The target is a DUF3310 domain-containing protein, possibly just one domain of it. Its binding site is mostly helical, with many lysines and arginines among aromatic side chains. The binder is an antibody Fv.

Target sequence: MATVKSDGGSTSYYNIPEYATDLQDLIEYKRMEFGIGNIFKACYRFGGKDGTSKRYDLNKIIFFAKRELARMDRDEDAVISP

Starting design: VH: EVKLEESGGGLVQPGGSLKLSCAASGFTFSDYAMSWVRQTPDKRLELVAATMDDDSNTYYPDSVKGRFTISRDRAKNTLYLQMSSLKSEDTAMYYCTRHNYGGPGSLDYWGQGTLVTVSA VL: DIVMTQSQKFMSTSVGDRVTVTCKASQNVGDFLAWYQQKPGQSPKGLIYSTSYRESGVPDRFIGSGSGTDFTLTISNVQSGDLAEYFCQQSLEDTFTFGAGTKLELK

A model of the two together, with the target as the first chain:
């Protein structure tokens, strides 16, 4: 089914399409790149495991977030550099 | 103790196929991204396949894309590399490796390797 | 692909010396740089991650440094057990790439 009609408010981009039945469907719906998709999955599973799992997921989030920023820095350097 | 043990290497003719196995123990196998890295006779290291902890994404360099397939059997804690259409340049020691994305993001454990020789 | 260049294939040294292995990346990789040690007849082992952090069990005489495109691994007070080949590797892209290696030999 198509995406739900927006009410025009600030939460319209948080809509979940009616066809989505798992997290991968949301990743594909939002067209998340690999790094962002991994952050999203780590957030989703975060509260579902013991304390060791929580620290692992936080470190995974940090790793991918830092790497996305480093990729942006590299891309800006390539454009700006002569 | 983390252990990765490769097997399935051998001598094969060009165009042939092999399936490599990597038995994993000492850690929660399903929590980790895994990869295969080969070392050619000139000692160069090359990533040839990688898969995420949930197997949602796989990666192959152009040199093996379409010919190699990474997979795992989570019940047997075993990682696989299916190789087909083998060429002489595929001759190498093949290592099973573990990614630690929850920590340093490096290949923190490597097996002992299994030798693949592609020769007429 | 990001090309990792280790310009020295071989380096000769003596026990107690200080040696520096260099690695250059063809693109800015931030601090997403690892070093691996491979002793003769063995598989590679993780040595340094994120440019300067030692893997567990690695002696503090192994010092990683650098940023962006220029990286070094310095080994102070070289031991006979440090006879090995050293590889750098970038992890900025998921298709990891490695330097060609630098073999450290004792005189």
């Amino acid at each position: 089914m198509a995406t739900v009609k927006s009410d025009g408010g600030s939460t319209s981009y948080y809509n979940i399409p009616e066809y989505a039945t798992d997290l991968q469907d949301l990743i594909e719906y939002k067209r998340m790149e690999f790094g962002i998709g991994n952050i999203f999955k780590a957030c989703y599973r975060f509260g579902g495991k013991d304390g060791t799992s929580k620290r692992y997921d936080l470190n995974k989030i940090i790793f991918f977030a830092k790497r996305e920023l480093a990729r942006m820095d590299r891309d800006e350097d390539a454009v700006i550099s002569p | 103790e983390v252990k990765l043990e490769e097997s399935g290497g051998g001598l094969v003719q060009p165009g042939g196929s092999l399936k490599l196995s990597c038995a994993a123990s000492g850690f929660t196998f399903s929590d980790y991204a895994m990869s295969w890295v080969r070392q050619t006779p000139d000692k160069r290291l090359e990533l040839v396949a990688a898969t995420m902890d949930d197997d949602s994404n796989t990666y192959y360099p152009d040199s093996v894309k379409g010919r190699f397939t990474i997979s795992r059997d989570r019940a047997k804690n075993t990682l696989y590399l299916q190789m087909s259409s083998l060429k002489s340049e595929d001759t190498a020691m093949y290592y099973c490796t573990r990614h630690n994305y929850g920590g340093p993001g490096s290949l923190d454990y490597w097996g002992q390797g299994t030798l693949v020789t592609v020769s007429a | 692909d990001i090309v990792m260049t280790q310009s020295q294939k071989f380096m000769s040294t003596s026990v107690g010396d200080r040696v520096t292995v260099t690695c250059k990346a063809s693109q800015n990789v931030g601090d997403f740089l690892a070093w691996y040690q491979q002793k003769p007849g063995q598989s590679p082992k993780g040595l340094i991650y994120s440019t300067s952090y030692r893997e567990s069990g690695v002696p503090d005489r192994f010092i990683g440094s650098g940023s962006g495109t220029d990286f070094t691994l310095t080994i102070s007070n070289v031991q006979s057990g440090d006879l090995a080949e050293y590889f750098c590797q970038q992890s900025l892209e998921d298709t990891f790439t490695f330097g060609a290696g630098t073999k450290l030999e004792l005189k």

All structures and effects on binding here are computed estimates, and none has been measured. Numbering runs sequentially along each chain rather than by an antibody scheme. Binder residues are marked VH or VL, and unmarked residues are the target's. Each mutant is built on the reference, meaning the best design so far, and compared with it.

## Mutant 1

Problem: What do VH Y59V, VH Y101W and VH G102N do to the starting design?

Solution: Predicted binding is about unchanged, and the reference stays. VH Y59 rests against F34, while VH Y101 and VH G102 only graze the area around Y56 and K60. None of the replacements holds a steady contact, so these positions seem to contribute little in this setting.

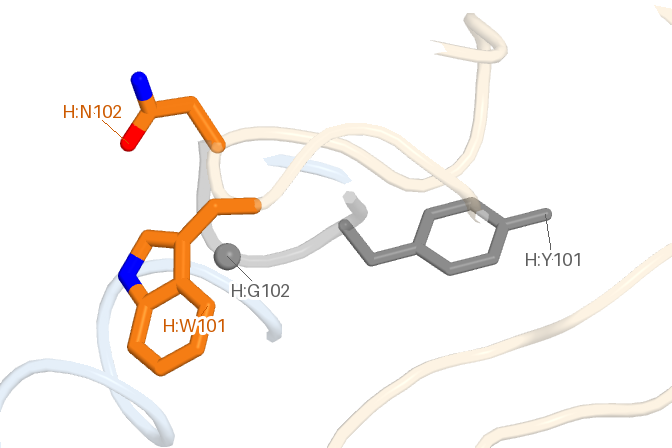
VH Y101W and VH G102N, with the old binder laid onto the new pose and old side chains gray, new ones orange; target residues, blue in close-ups, are too distant to draw. These views use one predicted model apiece and draw its polar contacts as dashes; the text goes by what most predictions agree on, which may be fewer bonds.

## Mutant 2

Problem: How do VH Y101F, VH G105N and VL S91Q fare?

Solution: The set is predicted to weaken binding and is dropped. In the reference, VL S91 makes a backbone hydrogen bond to R67, and VH G105 brushes F63. Larger residues might crowd these spots, but the mutant has no reliable pose to check.

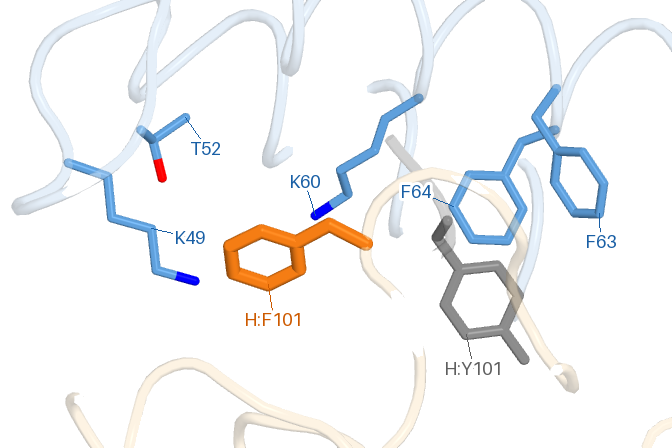
VH Y101F with target K49, T52, K60, F63 and F64.

## Mutant 3

Problem: What follows from VH Y32L, VH G102M and VL L92Y?

Solution: Weaker binding is predicted, so the reference stands. The two VH positions have only glancing contacts, whereas VL L92 lies against A70, R71 and R74. Tyrosine may fit there poorly, though the mutant's placement is too uncertain to tell.

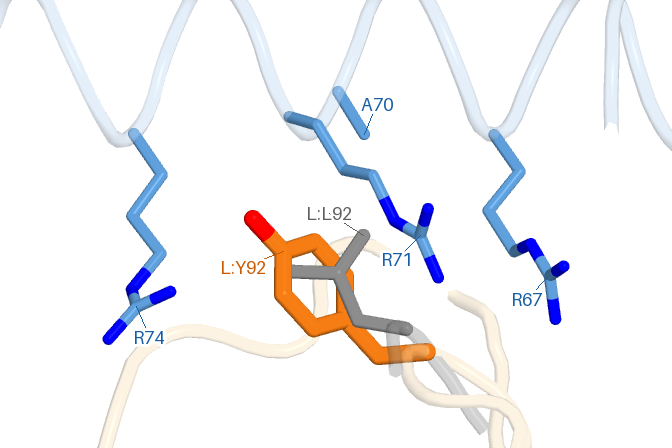
VL L92Y with target R67, A70, R71 and R74.

## Mutant 4

Problem: What is the effect of VH Y101N, VH G102A and VL E93A?

Solution: They are predicted to weaken binding greatly and are discarded. VL E93 forms salt bridges with R71 and R74, which alanine cannot make. That is a plausible cost, but no trustworthy pose emerges, and the VH swaps may share the blame.

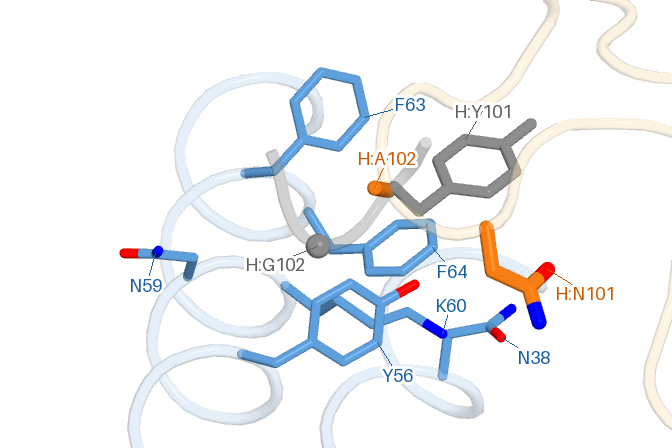
VH Y101N and VH G102A with target Y56, N59, K60, F63 and F64.

## Mutant 5

Problem: How does the Fv respond to VL N28E, VL F32W and VL L92I?

Solution: Predicted binding falls sharply, and nothing is kept. VL N28 touches R74 and hydrogen-bonds to D77, which could repel a glutamate. VL F32 sits against F63, K66, R67 and A70, beside the patch covered by VL L92. Reshaping both may spoil the fit, although the new contacts cannot be established.

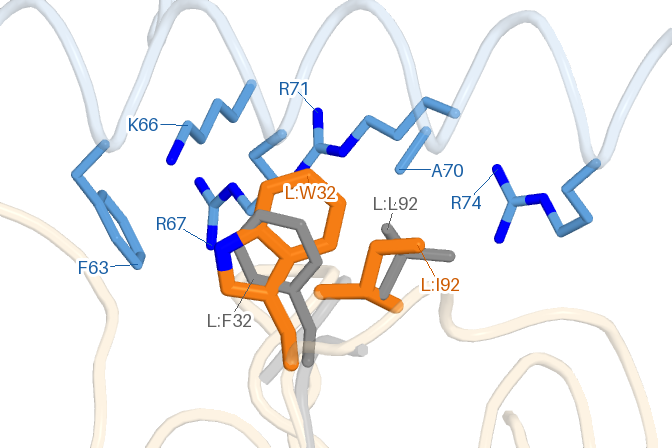
VL F32W and VL L92I, laid onto the earlier pose, with target F63, K66, R67, A70, R71 and R74.

## Mutant 6

Problem: What happens with VH A33D, VH D55G and VH G102N?

Solution: This mutant is predicted to strengthen binding and becomes the reference. VH A33 has no stable contact, but aspartate there forms a salt bridge with K60, the likeliest source of the gain. VH G55 stays clear of the target, and VH N102 merely grazes N59. Elsewhere, VH M52 gains packing on N38 and K41, and VH Y101 on Y56, while VL D94 loses its bridge to R71.

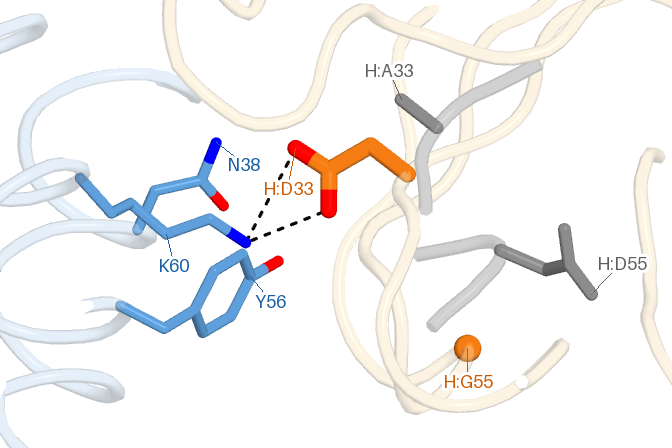
VH A33D and VH D55G with target N38, Y56 and K60.

## Mutant 7

Problem: Where do VH M52D, VH P104G and VL G30K lead?

Solution: Together they are predicted to strengthen binding, giving a new reference. VH D52 gives up methionine's contact with N38 but adds a salt bridge to K41. VL K30 reaches A70 and pairs with D73, where glycine made no steady contact. These charge matches probably outweigh the looser contact with F63 at VH 104 and the bridge that VH D53 loses to K60.

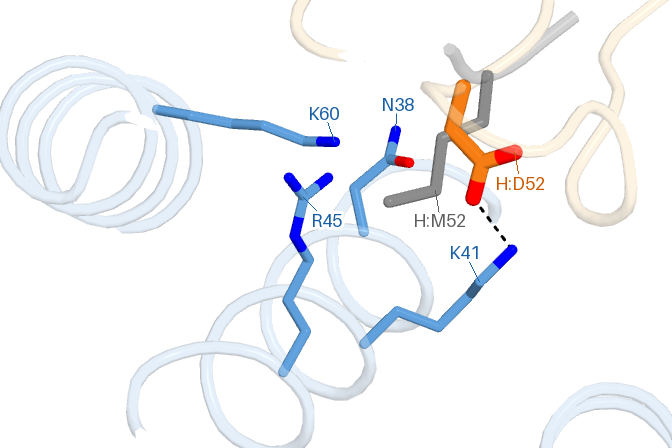
VH M52D with target N38, K41, R45 and K60.

## Mutant 8

Problem: What comes of VH S30N, VH N102Y and VL F32V?

Solution: The combination is predicted to weaken binding and is set aside. VH N30 makes no lasting contact, and VH Y102 trades the reference's hydrogen bond to N59 for packing. VL V32 retains only F63, suggesting that valine is too small to cover K66, R67 and A70 as well.

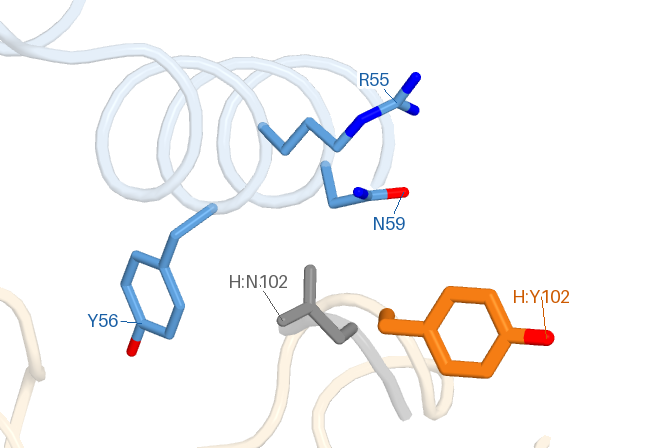
VH N102Y with target R55, Y56 and N59.

## Mutant 9

Problem: How do VH D54L, VH G105R and VL L92I affect binding?

Solution: They are predicted to weaken it, leaving the reference in place. VH L54 loses the salt bridge to K41. VH R105 meets F63 but brings positive charge near R67, and VL I92 lacks leucine's packing on A70, R71 and R74. Any of these could hurt.

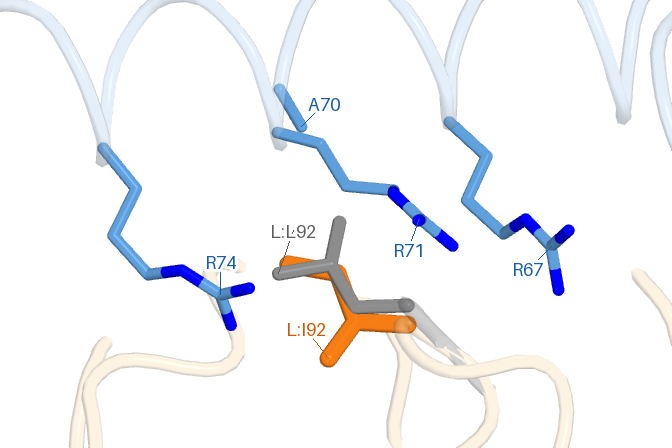
VL L92I with target R67, A70, R71 and R74.

## Mutant 10

Problem: What results from VH D33W, VH D52E and VH D53N?

Solution: Much weaker binding is predicted, and the swaps are rejected. VH E52 still pairs with K41, but VH W33 exchanges the K60 bridge for packing on F34, N38 and F64. VH N53 loses the bridges to R45 and K49. The added bulk apparently cannot make up for the missing charges.

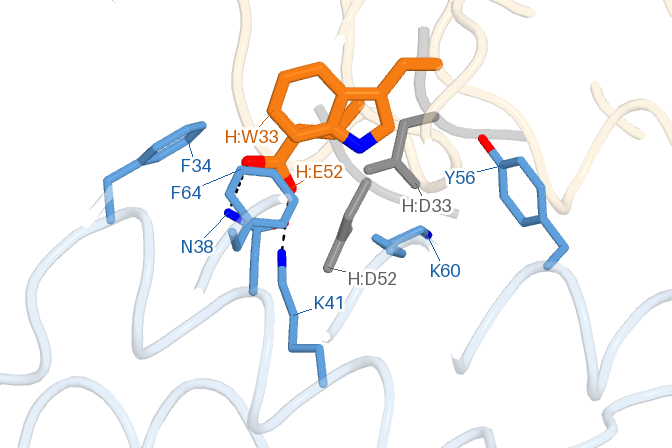
VH D33W and VH D52E with target F34, N38, K41, Y56, K60 and F64.

## Mutant 11

Problem: What do VH D52K, VH T58Y and VL D94Q change?

Solution: They are predicted to weaken binding markedly, so none survives. VH K52 hydrogen-bonds to N38 but puts a positive charge beside K41, aspartate's former partner. VL Q94 keeps F34 and loses the bridge to R67, while VH Y58 finds no steady partner. Poorer charge matching is the likely explanation.

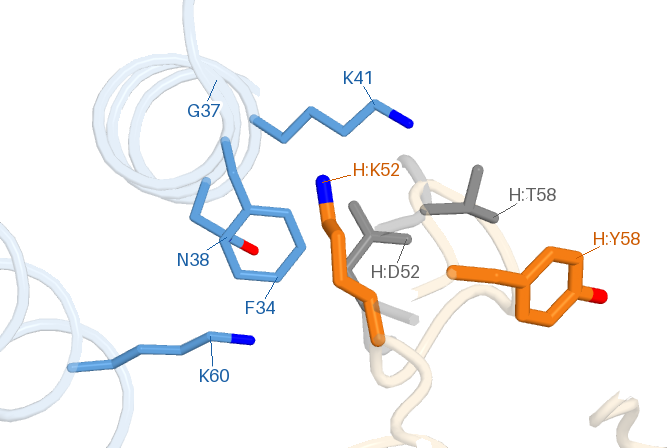
VH D52K and VH T58Y with target F34, G37, N38, K41 and K60.

## Mutant 12

Problem: How does a mutant with VH D54R, VH S56T and VL D94S compare?

Solution: It is predicted to weaken binding, and the reference holds. VH T56 preserves the hydrogen bond to K41, but VH R54 forfeits the K41 bridge and sits near the like-charged R45. VL S94 offers R67 only a hydrogen bond. Both positions seem to favor an acid.

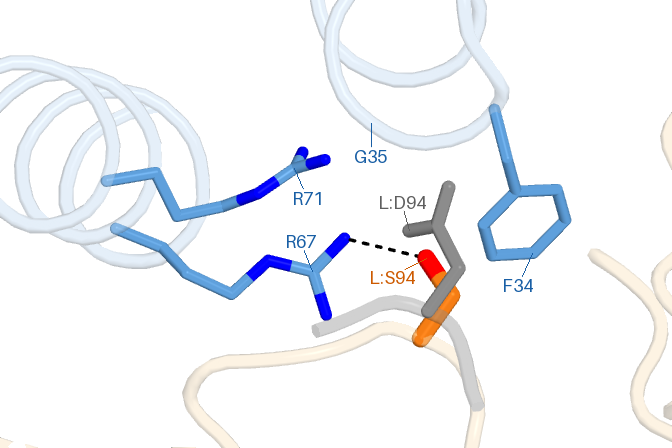
VL D94S with target F34, G35, R67 and R71.

## Mutant 13

Problem: What is expected of VH S30L, VH N102Q and VL F32R?

Solution: A large drop in binding is predicted, and the set is abandoned. VH L30 gains a backbone hydrogen bond to R45, but VH Q102 loses the bond to N59. VL R32 contacts F63 and K66 without covering R67 or A70. As in mutant 8, VH 102 and VL 32 change together, so their effects cannot be separated.

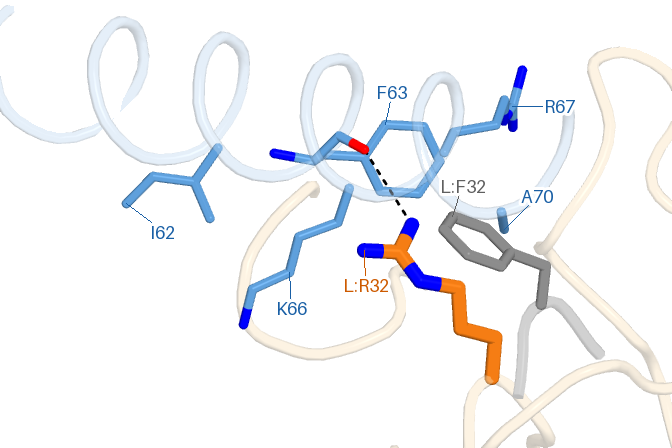
VL F32R with target I62, F63, K66, R67 and A70.

## Mutant 14

Problem: What happens under VH S30A, VH Y32K and VH Y101W?

Solution: Predicted binding stays about level, so the reference is retained. VH A30 gives up only a faint contact with R45, and VH K32 leans on Y56 as tyrosine does. VH W101 covers the same Y56, N59, K60, F63 and F64 as its predecessor. The preserved contacts fit the outcome.

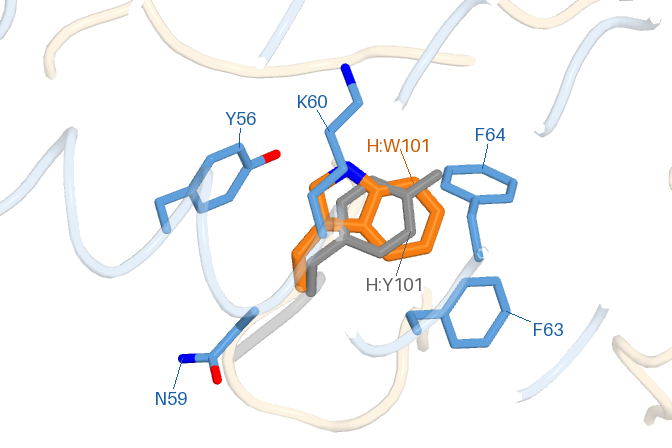
VH Y101W with target Y56, N59, K60, F63 and F64.

## Mutant 15

Problem: What do VH D52M, VH Y101F and VL E93G bring?

Solution: The trio is predicted to weaken binding and is not adopted. VH F101 keeps tyrosine's packing, but VH M52 loses the salt bridge to K41, and VL G93 the one to R74. VL D94 also shifts from R67 to R71. The removed acids are the likelier cause.

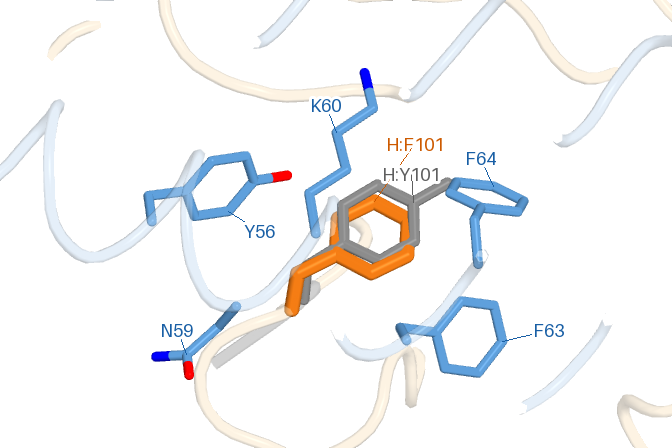
VH Y101F with target Y56, N59, K60, F63 and F64.

## Mutant 16

Problem: How do VH N57L, VH Y101W and VH G103A perform?

Solution: They are predicted to strengthen binding, and all are carried forward. VH N57 hydrogen-bonds to N38 and the F34 backbone, whereas leucine spreads across I27, F34, G37, N38 and K41. VH W101 keeps tyrosine's packing except on N59, and VH A103 has no steady contact. Since VH Y101W also appears in two neutral mutants, leucine's broader nonpolar contact is the probable gain, though no mutant isolates it.

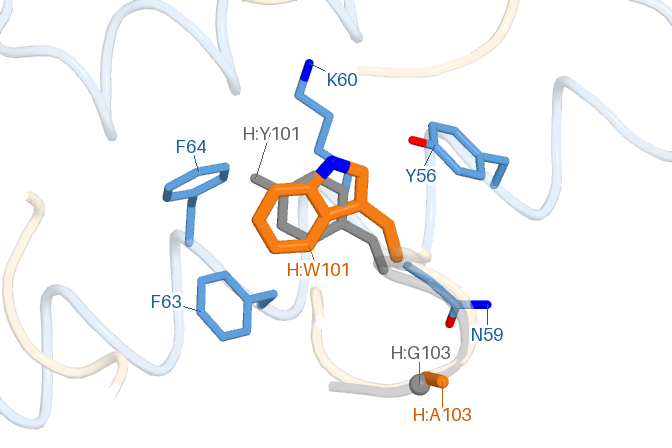
VH Y101W and VH G103A with target Y56, N59, K60, F63 and F64.

## What the target wants

Mutant 16, which includes the swaps of mutants 6 and 7, is the best design. It is predicted to bind far more strongly than the start, with moderate confidence in the modelled interface.

Final design: VH: EVKLEESGGGLVQPGGSLKLSCAASGFTFSDYDMSWVRQTPDKRLELVAATDDDGSLTYYPDSVKGRFTISRDRAKNTLYLQMSSLKSEDTAMYYCTRHNWNAGGSLDYWGQGTLVTVSA VL: DIVMTQSQKFMSTSVGDRVTVTCKASQNVKDFLAWYQQKPGQSPKGLIYSTSYRESGVPDRFIGSGSGTDFTLTISNVQSGDLAEYFCQQSLEDTFTFGAGTKLELK

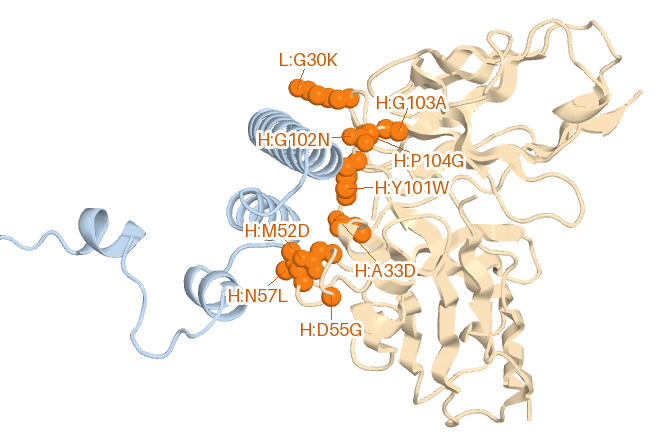
The whole final complex, with the target pale blue, the binder pale orange and side chains that differ from the start as orange spheres.

The predictions favor acids facing the target's positive charges: VH D33 at K60, VH D52 and VH D54 at K41, VH D53 at R45 and K49, VL E93 at R71 and R74, and VL D94 at R67. A positive charge suits VL 30, opposite D73.

They also favor fitted nonpolar side chains: leucine at VH 57 against I27 and F34, a large aromatic at VH 101 against Y56, F63 and F64, phenylalanine at VL 32, and leucine at VL 92. Asparagine at VH 102 adds a hydrogen bond to N59.

The modelled results argue against removing those acids, placing positive charge near K41, R45 or R67, and reshaping VL F32 or VL L92. Because every mutant combines swaps, each single-position preference remains an inference.